Side-chain requirements for a minibinder against a thioredoxin domain

The site on this thioredoxin domain-containing protein, from the bacterial candidate phyla, poses a mixed chemical problem. Aromatic loop residues and small helical side chains offer surface to bury, but they lie among acidic and basic groups that are costly to strip of water. An 87-residue helical binder must accommodate both.

Target sequence: MLLFFYGEECPHCHRMMPLLDRLEAEHSVKFQRLETWHNAENARKLKEYDPGGEKCGGVPFFFNINTQAFVCGEVAYEDLLPLIGDAEEADA

Starting binder: MSLAERFEELSRRFRERLPELQSIAVGLNYAAVNVDEVSEEDAERLLRLAEDLFENGSPDEAAEEFERELREVFGEEGVRIFESARR

Predicted starting complex, target first:
């Protein structure tokens, strides 16, 4: 399962959304997109996967639950590719 | 209603009614998520301040007043999220 944590007012997050759209289309994967600045349930989930901020300490934050791979912050398209290494096959 | 639920509700009210103070809504959401890490006395003090700012606050000063109390209660980590929302 692939997660994208973001904040609604976060400019870095919004700049990543076209790249994420492209990644999903090109590799037939789907990210669960979780707004965390106005949604307490999603913010609690972010805290669960990034306890104490040890991985990222904020948003944008990309996480693969199955492999534990993550990406923190605004990055280039190619830097997202490790997130989906094993996820591309299961379109189910 | 729990303190977490009160913070969440007030956060929604800020976002809906006072969009120029959306940073306070973000800070209240943070407080809802982390309320169990601080004393009830401190959390209640922050909640009461936010309620007063909602009803009576000067928009130009409300964010600074909220930030000071947020820092007192939740430290620099809480303020970091709040400041990110102001940009």
């Amino acid at each position: 399962m692939l997660l994208f944590f973001y904040g609604e007012e976060c400019p870095h997050c919004h700049r990543m959304m076209p790249l994420l759209d492209r990644l999903e289309a090109e590799h037939s994967v789907k990210f669960q997109r979780l707004e965390t600045w106005h949604n307490a349930e999603n913010a609690r989930k972010l805290k669960e996967y990034d306890p104490g901020g040890e991985k990222c300490g904020g948003v944008p934050f990309f996480f693969n639950i199955n492999t534990q791979a993550f990406v923190c912050g605004e990055v280039a398209y190619e830097d997202l590719l490790p997130l989906i290494g094993d996820a591309e096959e299961a379109d189910a | 209603m729990s303190l977490a639920e009160r913070f969440e509700e007030l956060s929604r009210r800020f976002r809906e009614r006072l969009p120029e103070l959306q940073s306070i809504a973000v800070g209240l959401n943070y407080a809802a998520v982390n309320v169990d890490e601080v004393s009830e006395e401190d959390a209640e003090r922050l909640l009461r301040l936010a309620e007063d700012l909602f009803e009576n606050g000067s928009p130009d000063e409300a964010a600074e007043e909220f930030e000071r109390e947020l820092r007192e209660v939740f430290g620099e980590e809480g303020v970091r999220i709040f400041e990110s929302a102001r940009r």

All structures and outcomes described here are computed, not measured. At the start, the binder's second helix runs across target W37, H38, A40 and A43, while its first and fifth helices supply flanking contacts. Each round mutates the running best, initially this starting design, and every mutation refers to the binder.

(1) R15H with Y30F is likely, relative to the running best, to be strongly detrimental to binding. Binder R15 forms a salt bridge with target E8 and rests against target H38, whereas Y30 has no stable partner. Histidine is shorter and mostly uncharged, so it may forfeit the bridge, but the variant has no reliable pose to inspect. It is discarded.

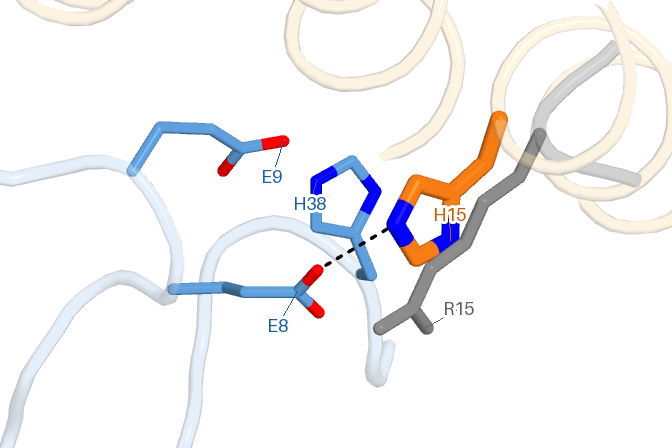
R15H near target E8, E9 and H38, with the old side chain gray, the new one orange and target residues blue. Dashes in these pictures mark polar contacts in a single prediction; the text follows the consensus of the predictions, so the two can differ.

(2) Predicted binding after A4Q, V26S and V33D deteriorates sharply, and the complex becomes uncertain. Binder A4 only grazes target R44, but V26 covers target W37, and V33 sits against target A40, A43 and R44. Polar replacements for the valines plausibly spoil this nonpolar packing, although their effects cannot be separated. The starting design stands.

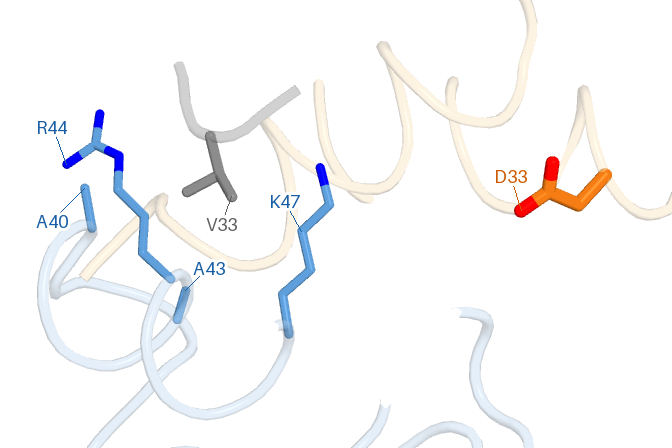
V33D overlaid on the earlier pose, with target A40, A43, R44 and K47.

(3) For R15H with Y30E, the computed call is much worse, again without a dependable pose. The arginine that pairs with target E8 is removed as before, and an acid at binder position 30 does no more to rescue the complex than phenylalanine did. Neither mutation is kept.

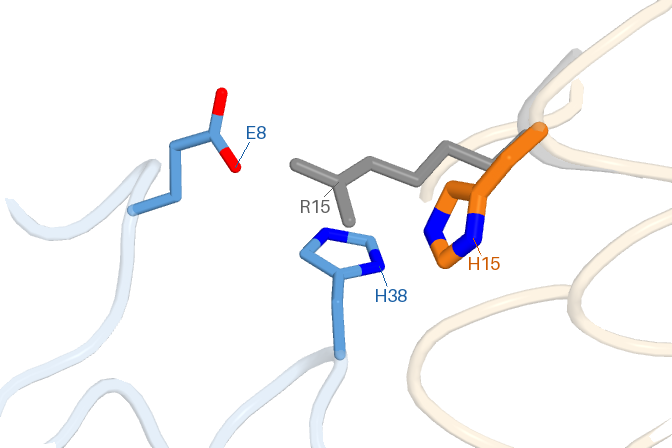
R15H overlaid on the earlier pose, with target E8 and H38.

(4) The A25M, E37R variant is expected to lose much of its affinity and is dropped. Binder A25 lies at the edge of target W37 and H38, and binder E37 pairs with target K47. No trustworthy complex emerges, but methionine may crowd the rings, and arginine would set like charge against the lysine.

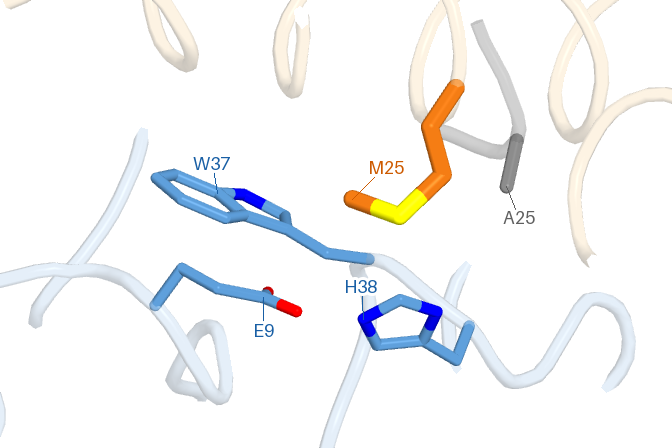
A25M beside target E9, W37 and H38.

(5) Probably, R15H, Y30F and E77L together leave the binder holding the target more tightly in the model, and they become the running best. Binder H15 retains contact with target H38 without the bridge to target E8, and F30 remains unengaged. Where E77 had no steady partner, L77 lies against target G52 and G57. Only E77L distinguishes this variant from round 1, so it accounts for the recovery, presumably because glycines expose backbone that a nonpolar side chain can cover closely.

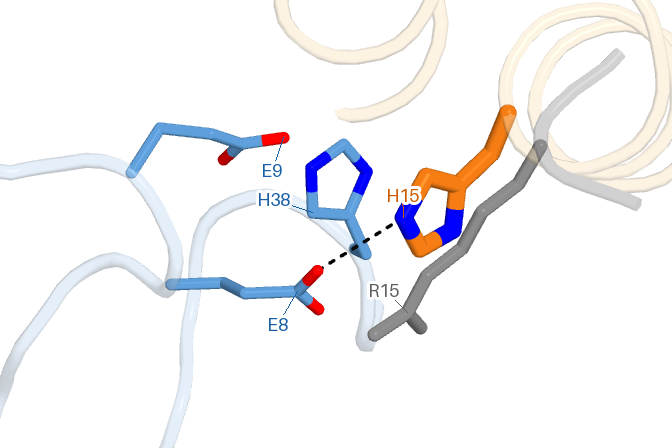
R15H with target E8, E9 and H38.

(6) Q22I with S84A is predicted to be highly detrimental and is not retained. In the running best, binder Q22 lightly brushes target E9 and H38, and S84 contacts target W37. Both mutations remove polar groups, and isoleucine could be a poor neighbor for the target glutamate, but without a credible pose this remains conjecture.

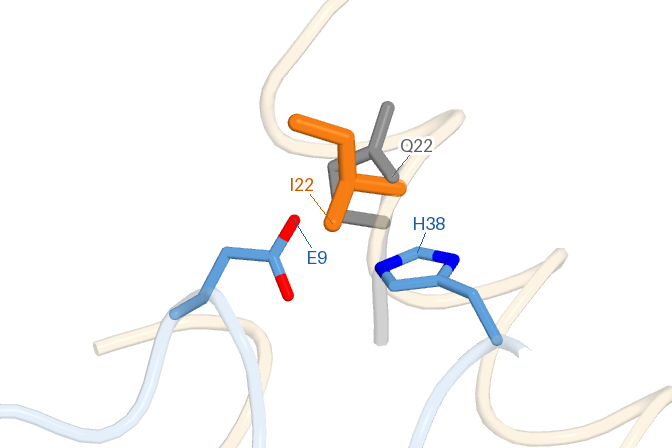
Q22I near target E9 and H38.

(7) Modelled binding after H15T and V33S falls steeply, leaving no well-defined complex and the running best unchanged. Threonine may not reach target H38 as binder H15 does. Serine offers less hydrocarbon than V33 to target A40, A43, R44 and now K47, which echoes round 2, although neither round isolates position 33.

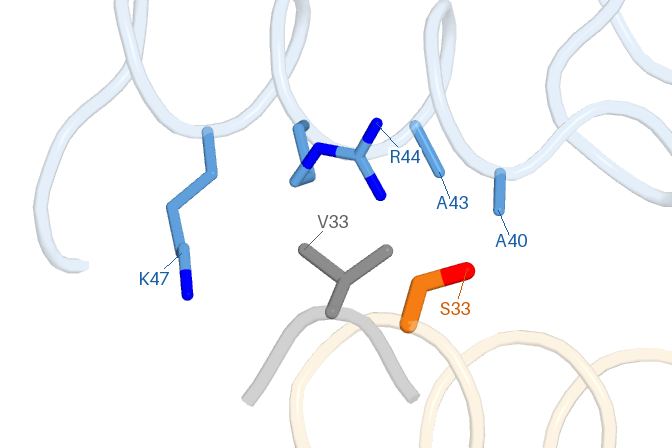
V33S facing target A40, A43, R44 and K47.

(8) For E8Y with H15N, the prediction is far worse, and both are set aside. Binder E8 packs against target A40 and forms a salt bridge with target R44, which tyrosine cannot reproduce. Asparagine also removes the ring that meets target H38. The variant's placement is too uncertain to show which loss matters.

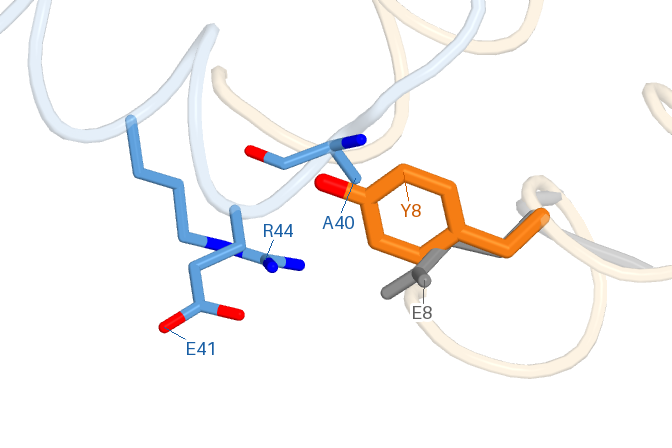
E8Y overlaid on the earlier pose, with target A40, E41 and R44.

(9) The N29K, A85G variant is predicted to suffer a large loss of affinity, with no reliable pose, and is rejected. Binder N29 hydrogen-bonds to the backbone of target T36 and A40 while nestling against target W37, H38 and A40. A long, charged lysine is unlikely to replace this compact amide, and glycine deletes the methyl group that binder A85 presents to target W37.

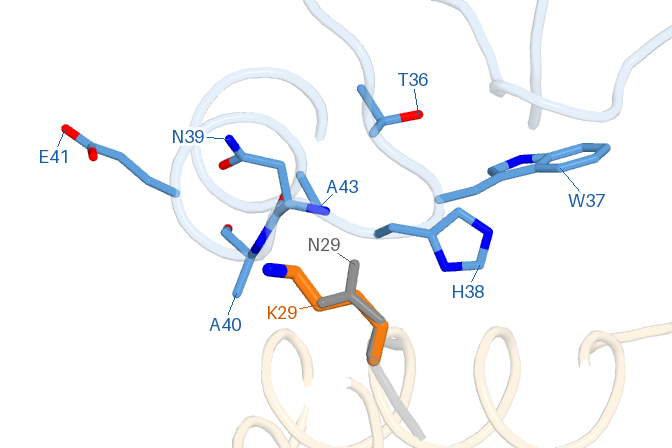
N29K overlaid on the earlier pose, with target T36 through E41 and A43.

(10) Probably, Q22T with R87Q makes modelled binding much tighter, and both are carried forward. Binder T22 forms a hydrogen bond with target E9, which glutamine scarcely reached, while position 87 has no lasting contact before or after. A short hydroxyl donor suits a carboxylate, making threonine the likelier cause, though it is never tested alone.

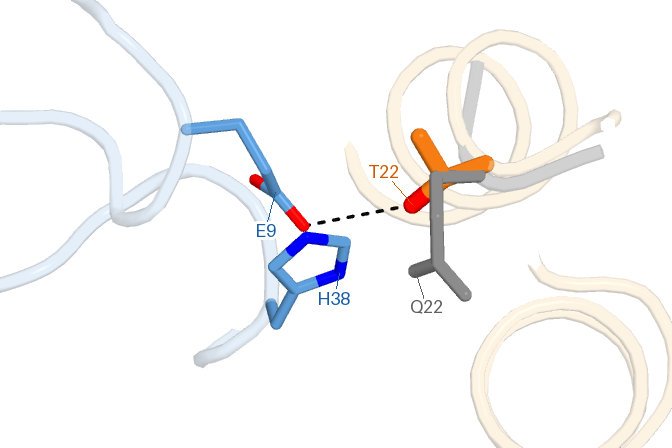
Q22T with target E9 and H38.

(11) H15R, R68E and L77R together are likely to be detrimental to predicted binding, so the running best stands. Binder R15 regains its bridge to target E8, and position 68 stays off the interface. However, R77 abandons the leucine's contacts with target G52, G53 and G57, and binder V33 and N34 stop packing on target K47. The restored bridge apparently cannot offset these losses.

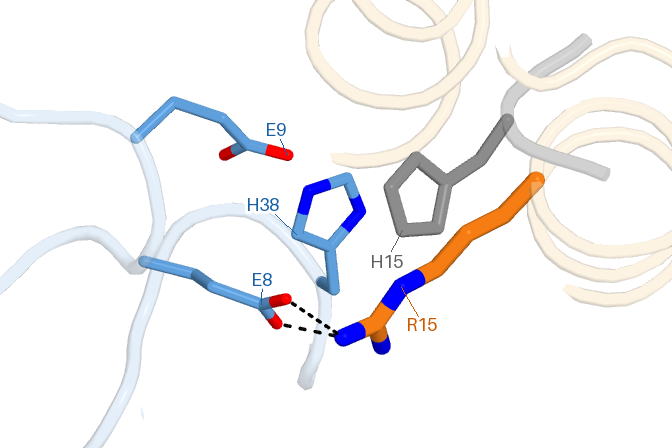
H15R with target E8, E9 and H38.

(12) Computed binding after A25S and N34Y deteriorates greatly, and the variant is discarded. Binder S25 touches target W37 and H38 as faintly as alanine did, and Y34 packs on target K47 without the asparagine's hydrogen bond. Elsewhere, binder T22 exchanges its hydrogen bond to target E9 for simple packing, L77 leaves target G52 and G53, and Q87 meets target H12. These scattered changes suggest that the binder has shifted.

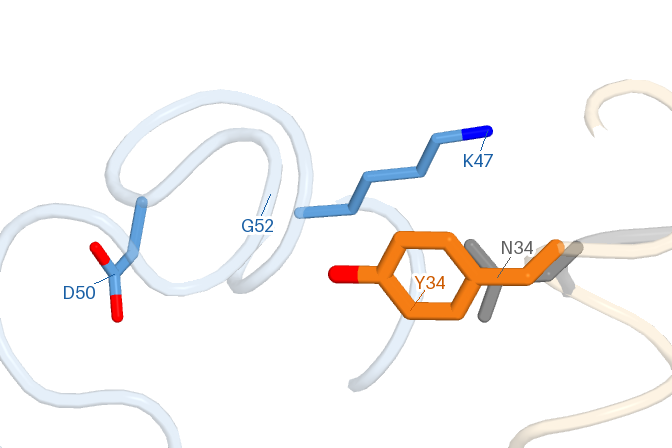
N34Y near target K47, D50 and G52.

(13) For N34Y with G78L, the computed call is better, giving a new running best. Binder Y34 again lies on target K47 without a hydrogen bond, and L78 makes no steady contact. Binder F30 now engages target T36, W37 and A43, although V33 releases target A40 and S84 releases target W37. Replacing a helical glycine may steady the binder and help seat F30. Tyrosine is evidently acceptable here, so round 12 may reflect either A25S or the absence of G78L.

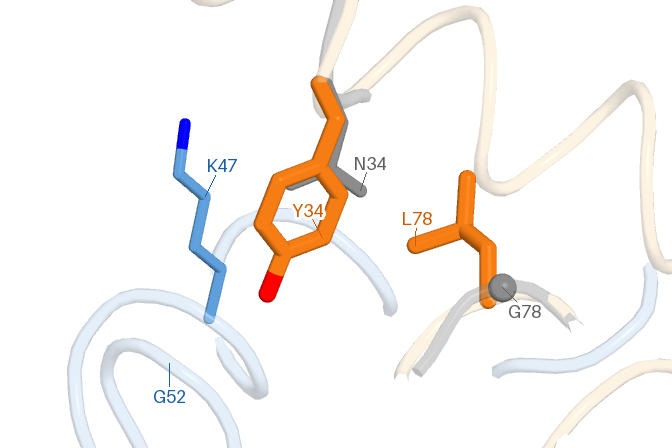
N34Y and G78L, with target K47 and G52.

(14) The I81M, A85M variant is expected to lose considerable affinity and is not adopted. Binder M81 skims target G57 as isoleucine did, and M85 still meets target W37, but L77 loses target G53 and G57. The longer side chains may prop the fifth helix away from the glycine-rich loop.

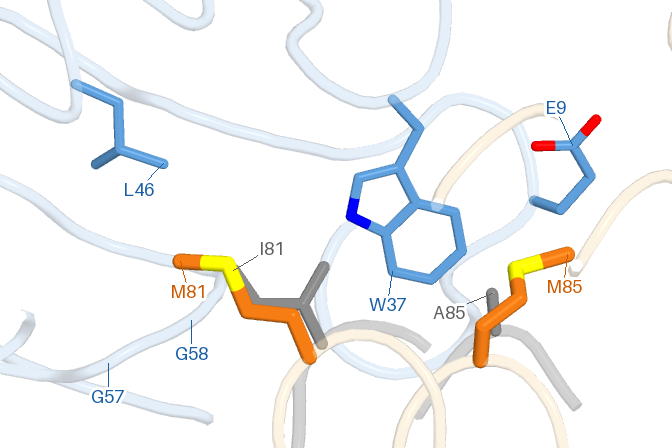
A85M and I81M, with target E9, W37, L46, G57 and G58.

(15) Probably, A25G, Y34W and E37Q leave modelled binding less tight, and none is kept. Binder W34 still rests on target K47, but neutral Q37 gives up the salt bridge to it. Binder G25 loses its slight contacts, and N29 loses its packing on target W37 and H38, along with a hydrogen bond to the backbone of that tryptophan. Binder H15 acquires a bond to that backbone, seemingly too little compensation.

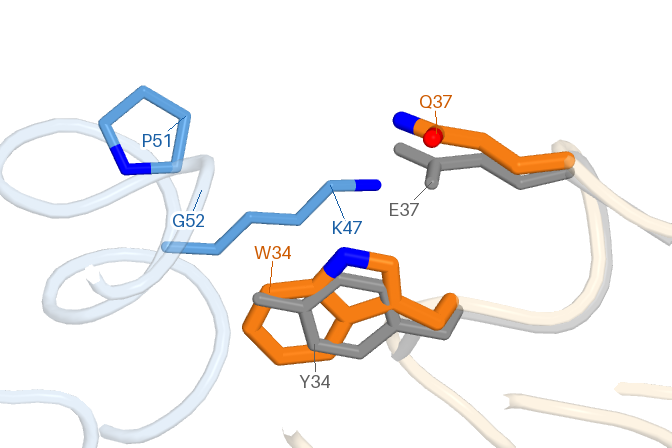
Y34W and E37Q, with target K47, P51 and G52.

(16) R17E with E37D is likely to be neutral for predicted binding, and the running best is retained. Binder position 17 has no stable target contact with either charge, and D37 preserves the salt bridge to target K47. Negative charge seems to matter more here than side-chain length.

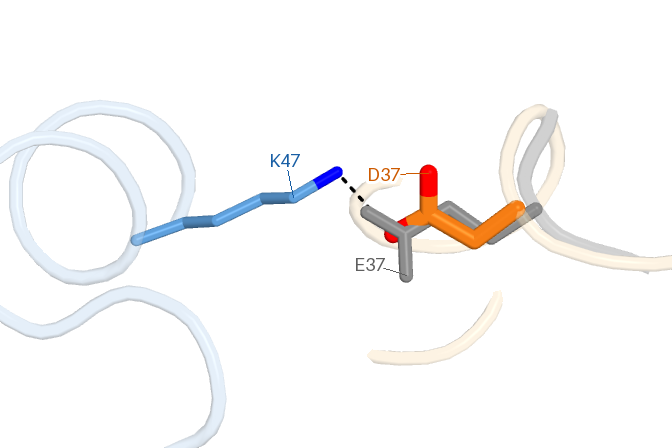
E37D opposite target K47.

(17) Predicted binding after V26W and F30K declines markedly, and the pair is rejected. Binder W26 keeps contact with target W37 and adds packing and a hydrogen bond to target E9. Yet K30 only skirts the patch that phenylalanine covered, formed by target T36, W37, A43 and L46. Binder N29 also loses its bond to the backbone of target W37, and L77 leaves target G53 and G57. Either added bulk or charge on a largely nonpolar patch could be responsible.

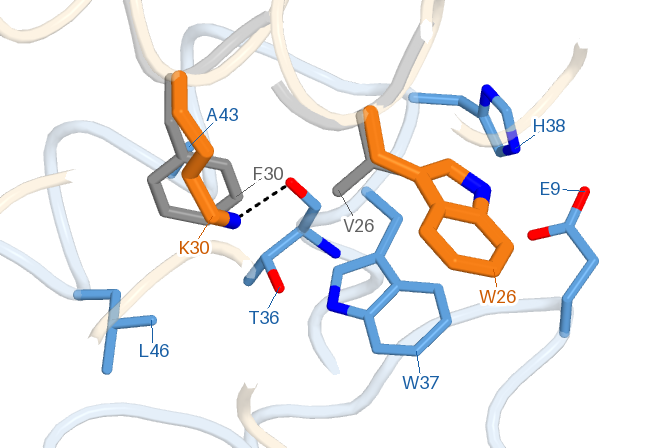
F30K and V26W, with target E9, T36, W37, H38, A43 and L46.

The best design overall comes from round 13 and carries R15H, Q22T, Y30F, N34Y, E77L, G78L and R87Q. It is predicted to bind far better than the start, with a confidently modelled interface.

Final binder: MSLAERFEELSRRFHERLPELTSIAVGLNFAAVYVDEVSEEDAERLLRLAEDLFENGSPDEAAEEFERELREVFGELLVRIFESARQ

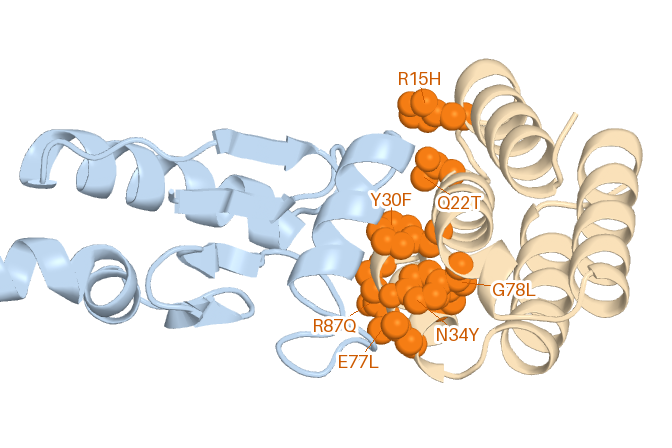
The final complex, with the target pale blue, the binder pale orange and side chains differing from the start as orange spheres.

The predictions favor a binder whose second helix carries the interface: a compact amide at 29 for the target backbone, valines at 26 and 33, and phenylalanine at 30, together covering the surface around target W37 and A43. At the edges, they favor a hydroxyl at binder 22 for target E9, and tyrosine at 34 with an acid at 37 for target K47. Binder E8 and H15 flank target A40 and H38. The best-supported single choice is leucine at binder 77 against the target glycines, accompanied by leucine at 78 and a small alanine at 85 beside target W37.

Although most mutations are tested only in combination, the predictions argue against polar or charged residues at binder 26, 30, 33 and 77, replacing N29, removing the negative charge at 37, and adding bulk at 26, 81 or 85. A new salt bridge or hydrogen bond does not appear to repay the loss of close nonpolar packing.